Nanobody mutations against a putative acetyl transferase

The target is a putative acetyl transferase from Enterobacteriaceae.

Target sequence: MKRTGFYAARFNERLLGAVRVTLSGTQGALDSLRVRDVTRRRGVGQYLVEEVIRDNPNVSSWWMADVGVEDRGVMAAFMQALGFTAQHDGWEKR

Starting nanobody, numbered sequentially along the chain: QGQLVESGGGLVQPGGSLRLSCADAGDTFGSYHMAWYRQAPGKERELVARILPRGLEEYADFVKGRFTISRDNAKSTLYLQMNSLKPEDTAMYYCARLSGAYDDVDYWGQGTRVTVSA

Predicted complex (target, then binder):
Amino acid sequence: MKRTGFYAARFNERLLGAVRVTLSGTQGALDSLRVRDVTRRRGVGQYLVEEVIRDNPNVSSWWMADVGVEDRGVMAAFMQALGFTAQHDGWEKR
Amino acid sequence: QGQLVESGGGLVQPGGSLRLSCADAGDTFGSYHMAWYRQAPGKERELVARILPRGLEEYADFVKGRFTISRDNAKSTLYLQMNSLKPEDTAMYYCARLSGAYDDVDYWGQGTRVTVSA
């Protein structure tokens, strides 16, 4: 079964960040991660990804496609800190 | 066992807003994943939004930022703020309490009707 949706993190009524998630069996894919600049130092992006993973404990592998619109060096450091490994066309966490 | 009672539905013009409420008489409201589902005539019931015990929100793709789920644990009440309503949003809206297994529904409310038409 395949399900697509998005997760959002909010403080009071202010949206801080969001990410789209597609689930299929034991596999999960993340894309369209967006985080407000003012909150990047507080780890909103890390929180979103970590909570999505926590919310879906039956998923054994996670994939994030290269979105291509952000600073790739910053993205790579962020993905590596979350435990993802670079692949040819994206990032994988097992 | 709890009871979920929805309110706030009604007739609204396209582009309008409604706020749905769902009161839960149960003692442990904040410990559960709570959700809104909807069912349009002739269609299957579908997830609209879910809110996790730690407060993260999940939305179906069709929401596209137009709706916001929230909860007030002190009042044991779940909300759905619906903005930019379209005729396609016309449906019965149901509050649901989810079991410890995510996607499984413990029980449903009776529903509140939302009609979006000129």

Every structure and binding outcome here is a computed prediction rather than a measurement.

1. Binder Arg54 forms a salt bridge with target Glu51 but lies near the target's own Arg54, while binder Asp103 pairs with target Arg3. Which way does predicted binding move with Arg54Val and Asp103Tyr? Result: Sharply upward, and this candidate becomes the template for further mutations. Val54 only grazes target Tyr47 and Glu51, Tyr103 rests against target Arg3, and binder Asp61 gains a backbone hydrogen bond with target Thr4. This comparison cannot credit either mutation alone.

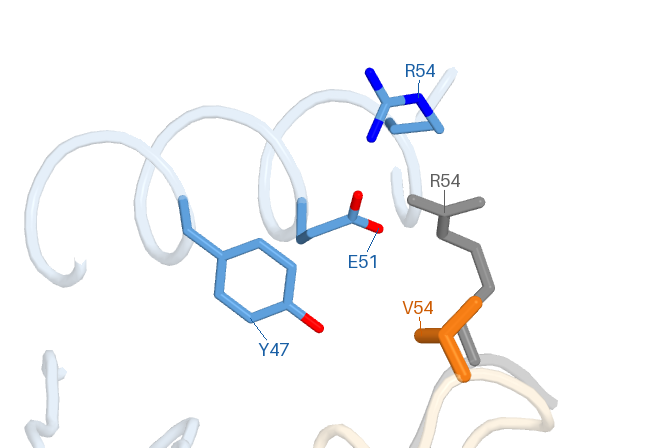
Arg54Val near target Tyr47, Glu51 and Arg54, with the old side chain gray, the new one orange and target residues blue. Here and below, any dashes link polar atoms that lie close in one sampled model; a bond that most other predictions lack is treated as absent in the text.

2. Tyr103, in the binder's CDR3 loop, leans on target Arg3. Does Tyr103Asn improve predicted binding? Result: No, it makes it much worse. The candidate has no reliable placement on the target, so contacts cannot explain the loss.

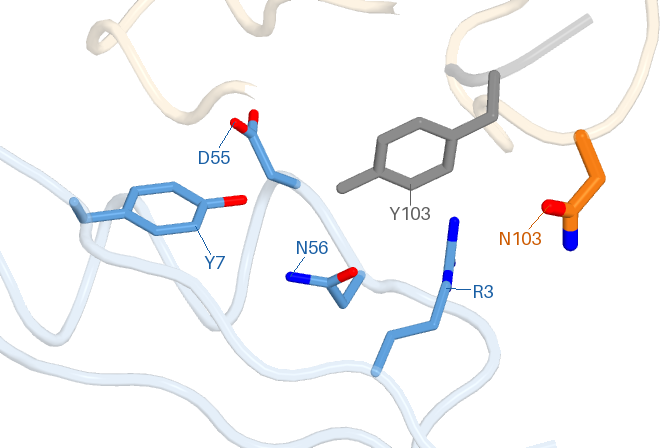
Tyr103Asn with target Arg3, Tyr7, Asp55 and Asn56.

3. In the binder's CDR2 loop, Leu56 touches target Tyr7, Ala9 and Glu51. Binder Glu58 meets target Tyr7 and pairs with Arg3, but sits near the target's negative Asp55. Is Leu56Val with Glu58His a neutral change? Result: No, it is predicted to be beneficial, and both mutations enter the template. Val56 fits against target Tyr7, Tyr47 and Glu51, while His58 keeps the Tyr7 contact and gives up the salt bridge. Less charge repulsion or a better fit of the smaller valine may be responsible.

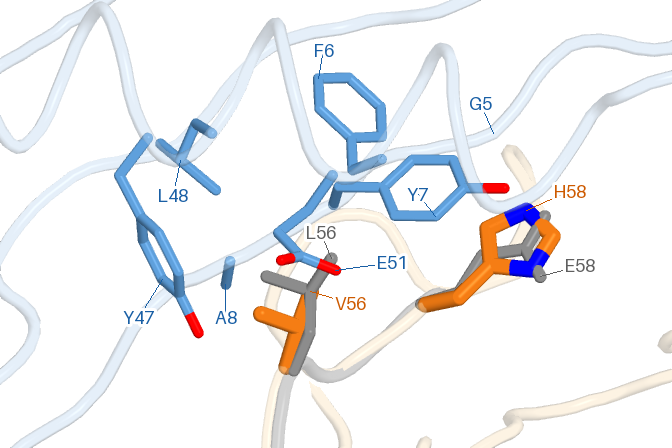
Leu56Val and Glu58His among target residues including Tyr7, Tyr47 and Glu51.

4. Binder Glu57 makes a backbone hydrogen bond with target Ala8 and a salt bridge with target Arg10; binder Tyr102 has no lasting contact. Would Glu57Val with Tyr102Gln bind better or worse than the template? Result: Far worse, by prediction. No dependable complex emerges. Valine cannot pair with a positive charge, which may matter, but the two effects are not separated.

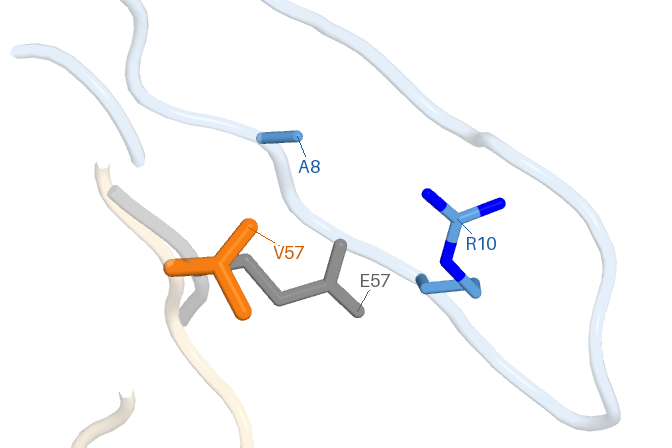
Glu57Val laid onto the template's pose, beside target Ala8 and Arg10.

5. Binder Val56 sits against target Tyr7, Tyr47 and Glu51, and binder Tyr103 against target Arg3. Does Val56Asp with Tyr103Phe undermine what the template does well? Result: Yes, predicted binding falls steeply. The binder's position becomes uncertain. A carboxylate beside target Glu51 is plausibly repelled, though losing the tyrosine hydroxyl may also contribute.

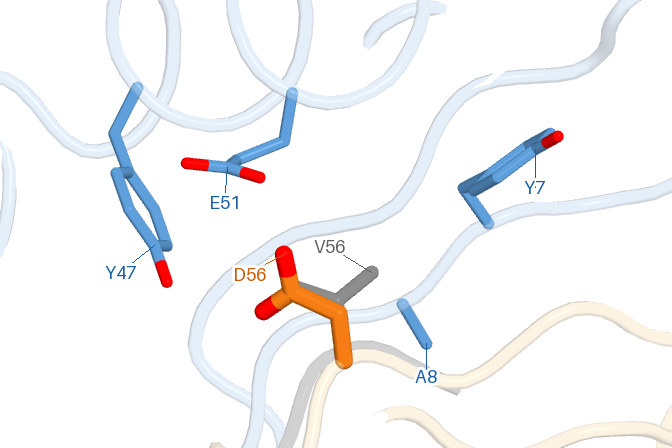
Val56Asp laid onto the template's pose, near target Tyr7, Ala8, Tyr47 and Glu51.

6. Binder Leu52, in CDR2, rests against Asp55 on a target helix. In which direction does Leu52Phe shift predicted binding? Result: Steeply downward. Phe52 touches target Tyr7 and Asp55, and binder Tyr102 also reaches Asp55, but binder Val56 loses its contact with Tyr7. The larger ring may disturb the neighboring fit.

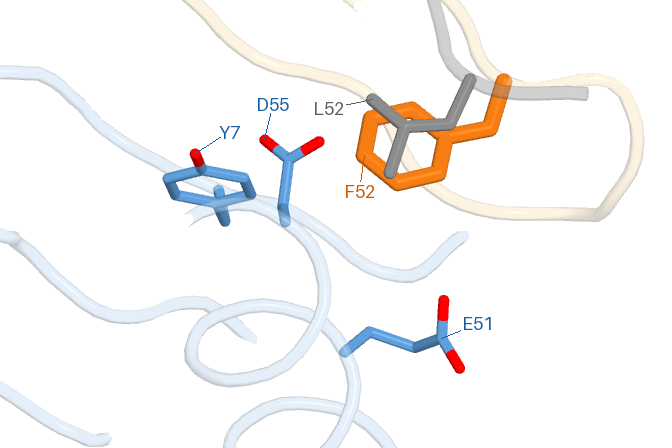
Leu52Phe with target Tyr7, Glu51 and Asp55.

7. Binder Val54 lies against target Glu51. Does Val54Arg improve predicted binding? Result: Yes, and the restored arginine joins the template. It forms a salt bridge with target Glu51 and a backbone-mediated hydrogen bond with target Tyr47, which apparently outweigh repulsion from target Arg54. This suggests that the gain in candidate 1 comes from Asp103Tyr, although the surrounding residues now differ.

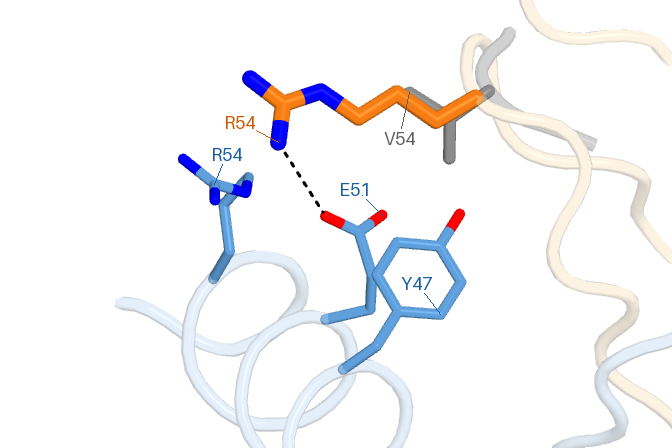
Val54Arg with target Tyr47, Glu51 and Arg54.

8. Binder Glu57 pairs with target Arg10, and binder His58 touches target Tyr7. Is Glu57Met with His58Phe neutral for binding? Result: No, it is predicted to be highly detrimental. Met57 keeps the backbone bond to target Ala8 and lies against Ala8 and Arg10, while Phe58 meets target Gly5 and Tyr7. The added nonpolar contact may be a poor exchange for the salt bridge, though either mutation could be at fault.

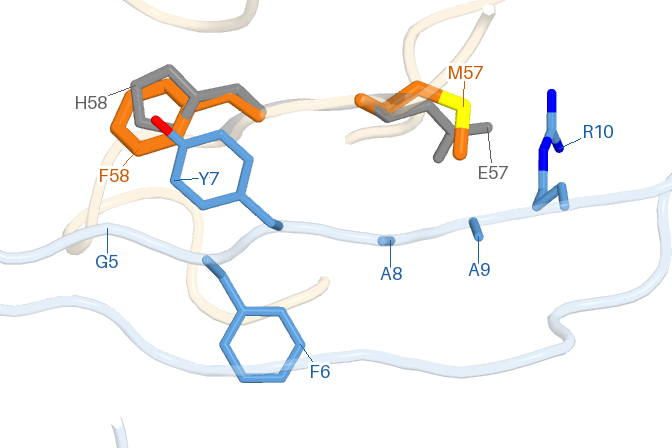
Glu57Met and His58Phe along target residues Gly5 to Arg10.

9. Binder Arg54 engages target Tyr47 and Glu51, while binder Tyr59 shares a backbone hydrogen bond with target Phe6. Would Arg54Asp with Tyr59Leu bind better or worse than the template? Result: Much worse, according to the prediction. The candidate finds no convincing pose. Placing a negative charge near target Glu51 is a likely cause, but Tyr59Leu cannot be excluded.

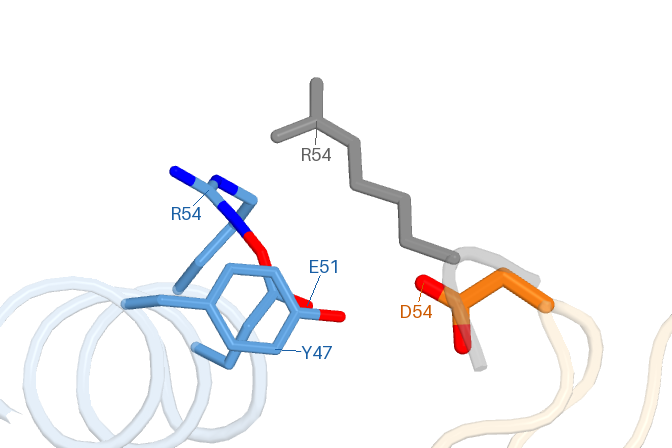
Arg54Asp with target Tyr47, Glu51 and Arg54.

10. Binder Glu57 bridges to target Arg10, and binder Tyr103 now only brushes target Arg3. Does Glu57Ile with Tyr103Asp undermine the template's binding? Result: Yes, the predicted loss is large. Ile57 retains only the backbone bond to target Ala8, while Asp103 regains its salt bridge with Arg3. Losing the Arg10 pairing and restoring the aspartate may both carry a cost.

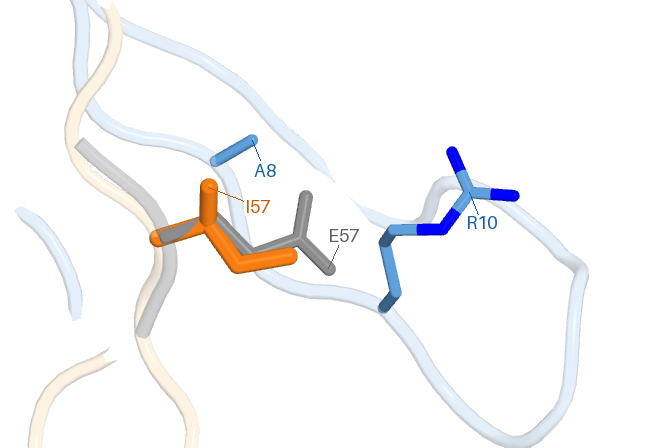
Glu57Ile beside target Ala8 and Arg10.

11. Binder Arg54 bonds with target Tyr47 and pairs with target Glu51. Which way does Arg54Tyr move predicted binding? Result: Downward. Tyr54 makes only glancing contact with those residues, suggesting that a large neutral ring cannot replace arginine's polar interactions.

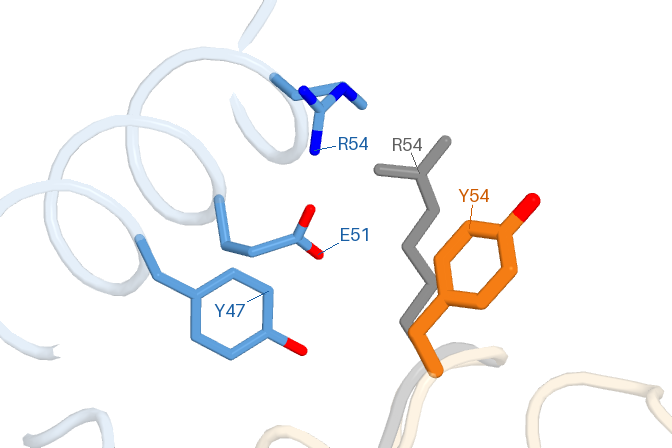
Arg54Tyr with target Tyr47, Glu51 and Arg54.

12. Binder Gly100, in CDR3, has no persistent contact with the target. Does Gly100Ser improve predicted binding? Result: No, it is roughly neutral, and the template keeps glycine. Serine also finds no steady partner, which probably explains the lack of effect.

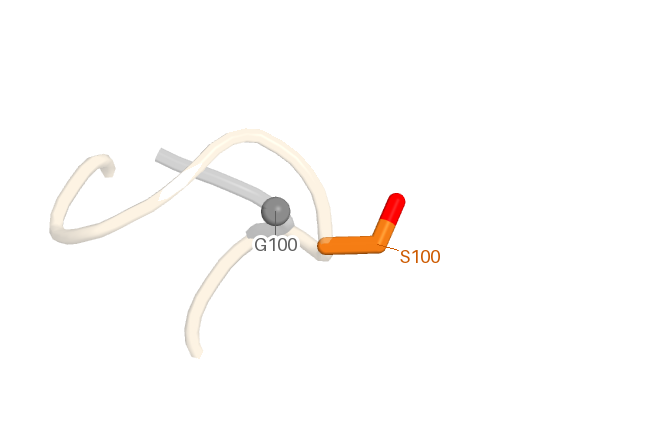
Gly100Ser, with no target residue close enough to draw.

13. Binder Arg54 holds target Tyr47 and Glu51, and binder His58 lies against target Tyr7. Is Arg54Tyr with His58Ile a neutral change? Result: No, it is strongly detrimental to predicted binding. No trustworthy arrangement is found. The drop exceeds that for Arg54Tyr alone, so branched isoleucine probably suits Tyr7 less well than histidine does here.

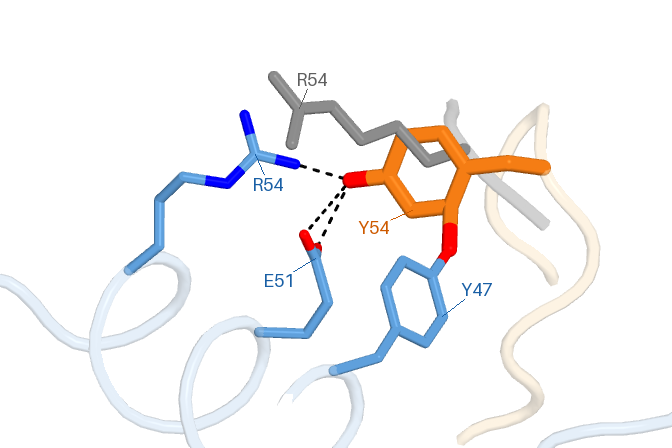
Arg54Tyr beside target Tyr47, Glu51 and Arg54.

14. Binder Tyr103 lightly touches target Arg3. Would Tyr103Phe bind better or worse than the template? Result: Worse, by prediction. Phe103 has no stable target contact. The hydroxyl may help accommodate a ring here, but so faint a contact explains little.

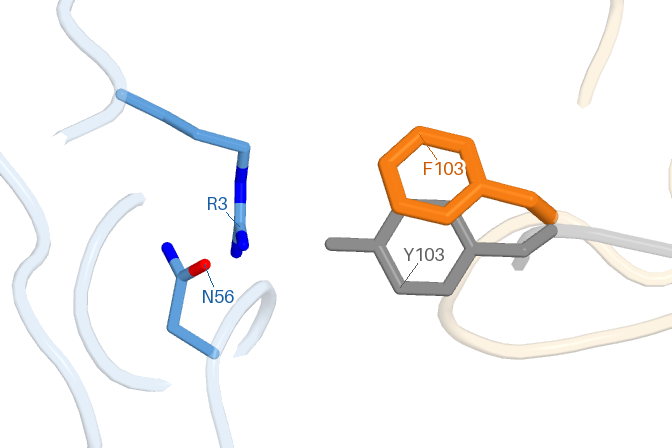
Tyr103Phe with target Arg3 and Asn56.

15. Binder Leu52 touches target Asp55, and binder Arg54 engages target Tyr47 and Glu51. Does Leu52Ile with Arg54Lys undermine the template's strengths? Result: Yes, predicted binding suffers greatly. Ile52 still meets Asp55, and binder Arg50 and Tyr59 gain contacts with target Tyr7 and Phe6, respectively. Lys54, however, loses arginine's partners while staying near the positive target Arg54. Charge alone may be insufficient, though isoleucine's shape could also matter.

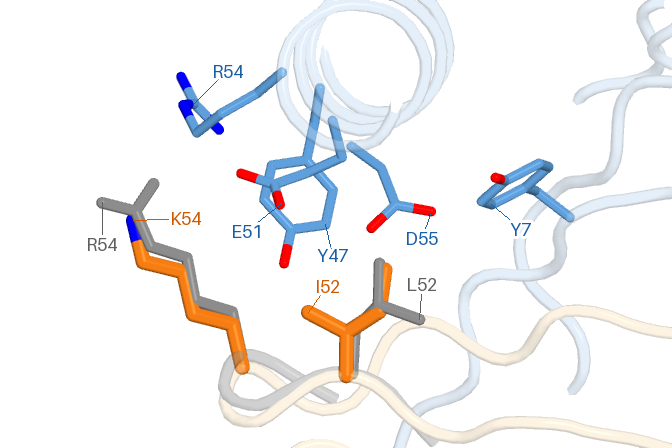
Arg54Lys and Leu52Ile with target Tyr7, Tyr47, Glu51, Arg54 and Asp55.

16. Binder Arg54 and Glu57 form salt bridges with target Glu51 and Arg10, respectively. Where does predicted binding go with Arg54Leu and Glu57Tyr? Result: Far downward. The backbone bonds to target Tyr47 and Ala8 survive, and Tyr57 lies against Arg10. Binder Gly55 gains a backbone bond with Arg10, while binder Val56 leaves target Tyr7. The new contacts apparently cannot replace the lost charge pairs.

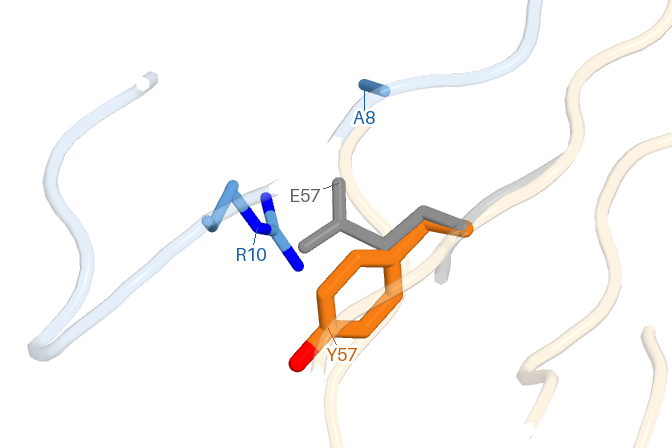
Glu57Tyr beside target Ala8 and Arg10.

17. Binder Leu52 meets target Asp55, and binder Arg54 reaches target Tyr47 and Glu51. Does Leu52Tyr with Arg54Leu improve predicted binding? Result: No, it makes it far worse. The complex cannot be modelled with confidence. Extra bulk at 52 and a missing salt bridge at 54 are both plausible causes.

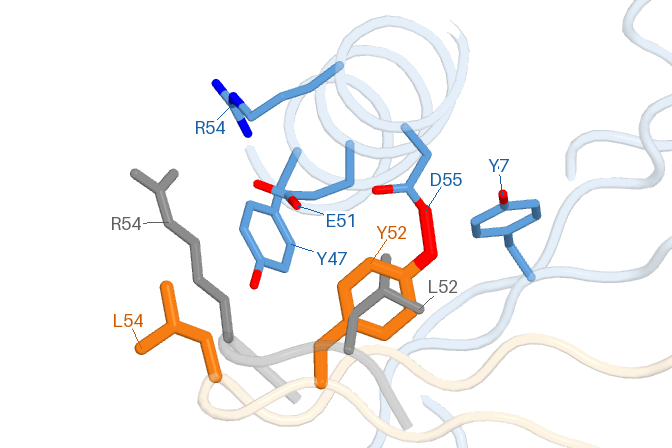
Leu52Tyr and Arg54Leu with target Tyr7, Tyr47, Glu51, Arg54 and Asp55.

18. Binder Tyr103 just reaches target Arg3. Is Tyr103Gly neutral for binding? Result: Yes, it is predicted to be about neutral, and the template keeps tyrosine. Gly103 makes no lasting contact, so the ring seems dispensable in this template. The contacts do not explain why glycine is tolerated when asparagine and phenylalanine are not.

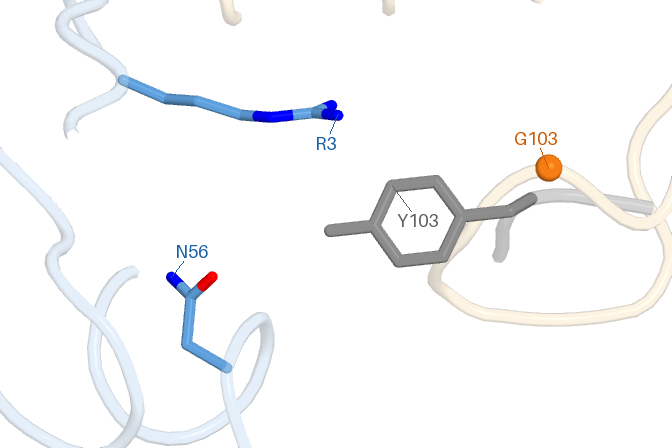
Tyr103Gly with target Arg3 and Asn56.

The best design is candidate 7, which differs from the start by Leu56Val, Glu58His and Asp103Tyr. Its interface is confidently modelled, and it is predicted to bind far better than the starting nanobody.

Final sequence: QGQLVESGGGLVQPGGSLRLSCADAGDTFGSYHMAWYRQAPGKERELVARILPRGVEHYADFVKGRFTISRDNAKSTLYLQMNSLKPEDTAMYYCARLSGAYYDVDYWGQGTRVTVSA

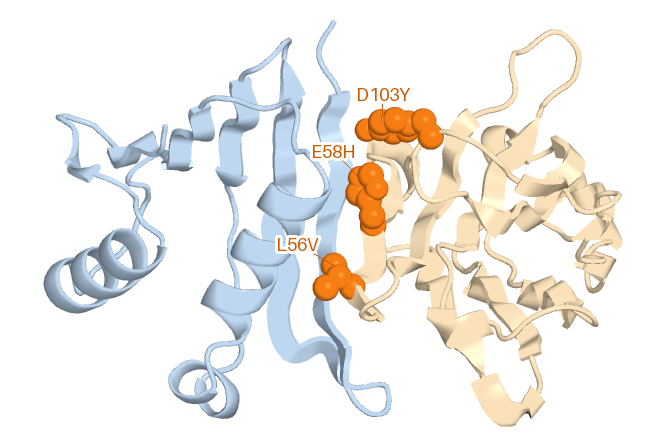
The final complex, with the target pale blue, the binder pale orange and side chains that differ from the start as orange spheres.

The predictions favor an interface carried mainly by CDR2. Along the target's strand, binder Glu57, Tyr59 and framework Asp61 make backbone hydrogen bonds with Ala8, Phe6 and Thr4, respectively. Complementary charges accompany them: binder Glu57 pairs with target Arg10 and, on the helix, binder Arg54 pairs with target Glu51 and binder Arg50, never varied here, with target Asp55.

Between these pairs, modest side chains are favored: leucine at binder position 52, which joins binder Tyr102 against target Asp55, and the combination of valine at 56 and histidine at 58 against target Tyr7. At binder position 103, tyrosine or glycine serves.

In the binder, the predictions argue against an aromatic ring at 52, replacing Arg54, and asparagine or phenylalanine at 103. Removing the acid at 57, or placing one at 54 or 56 near target Glu51, also looks unfavorable, though that evidence comes only from paired mutations.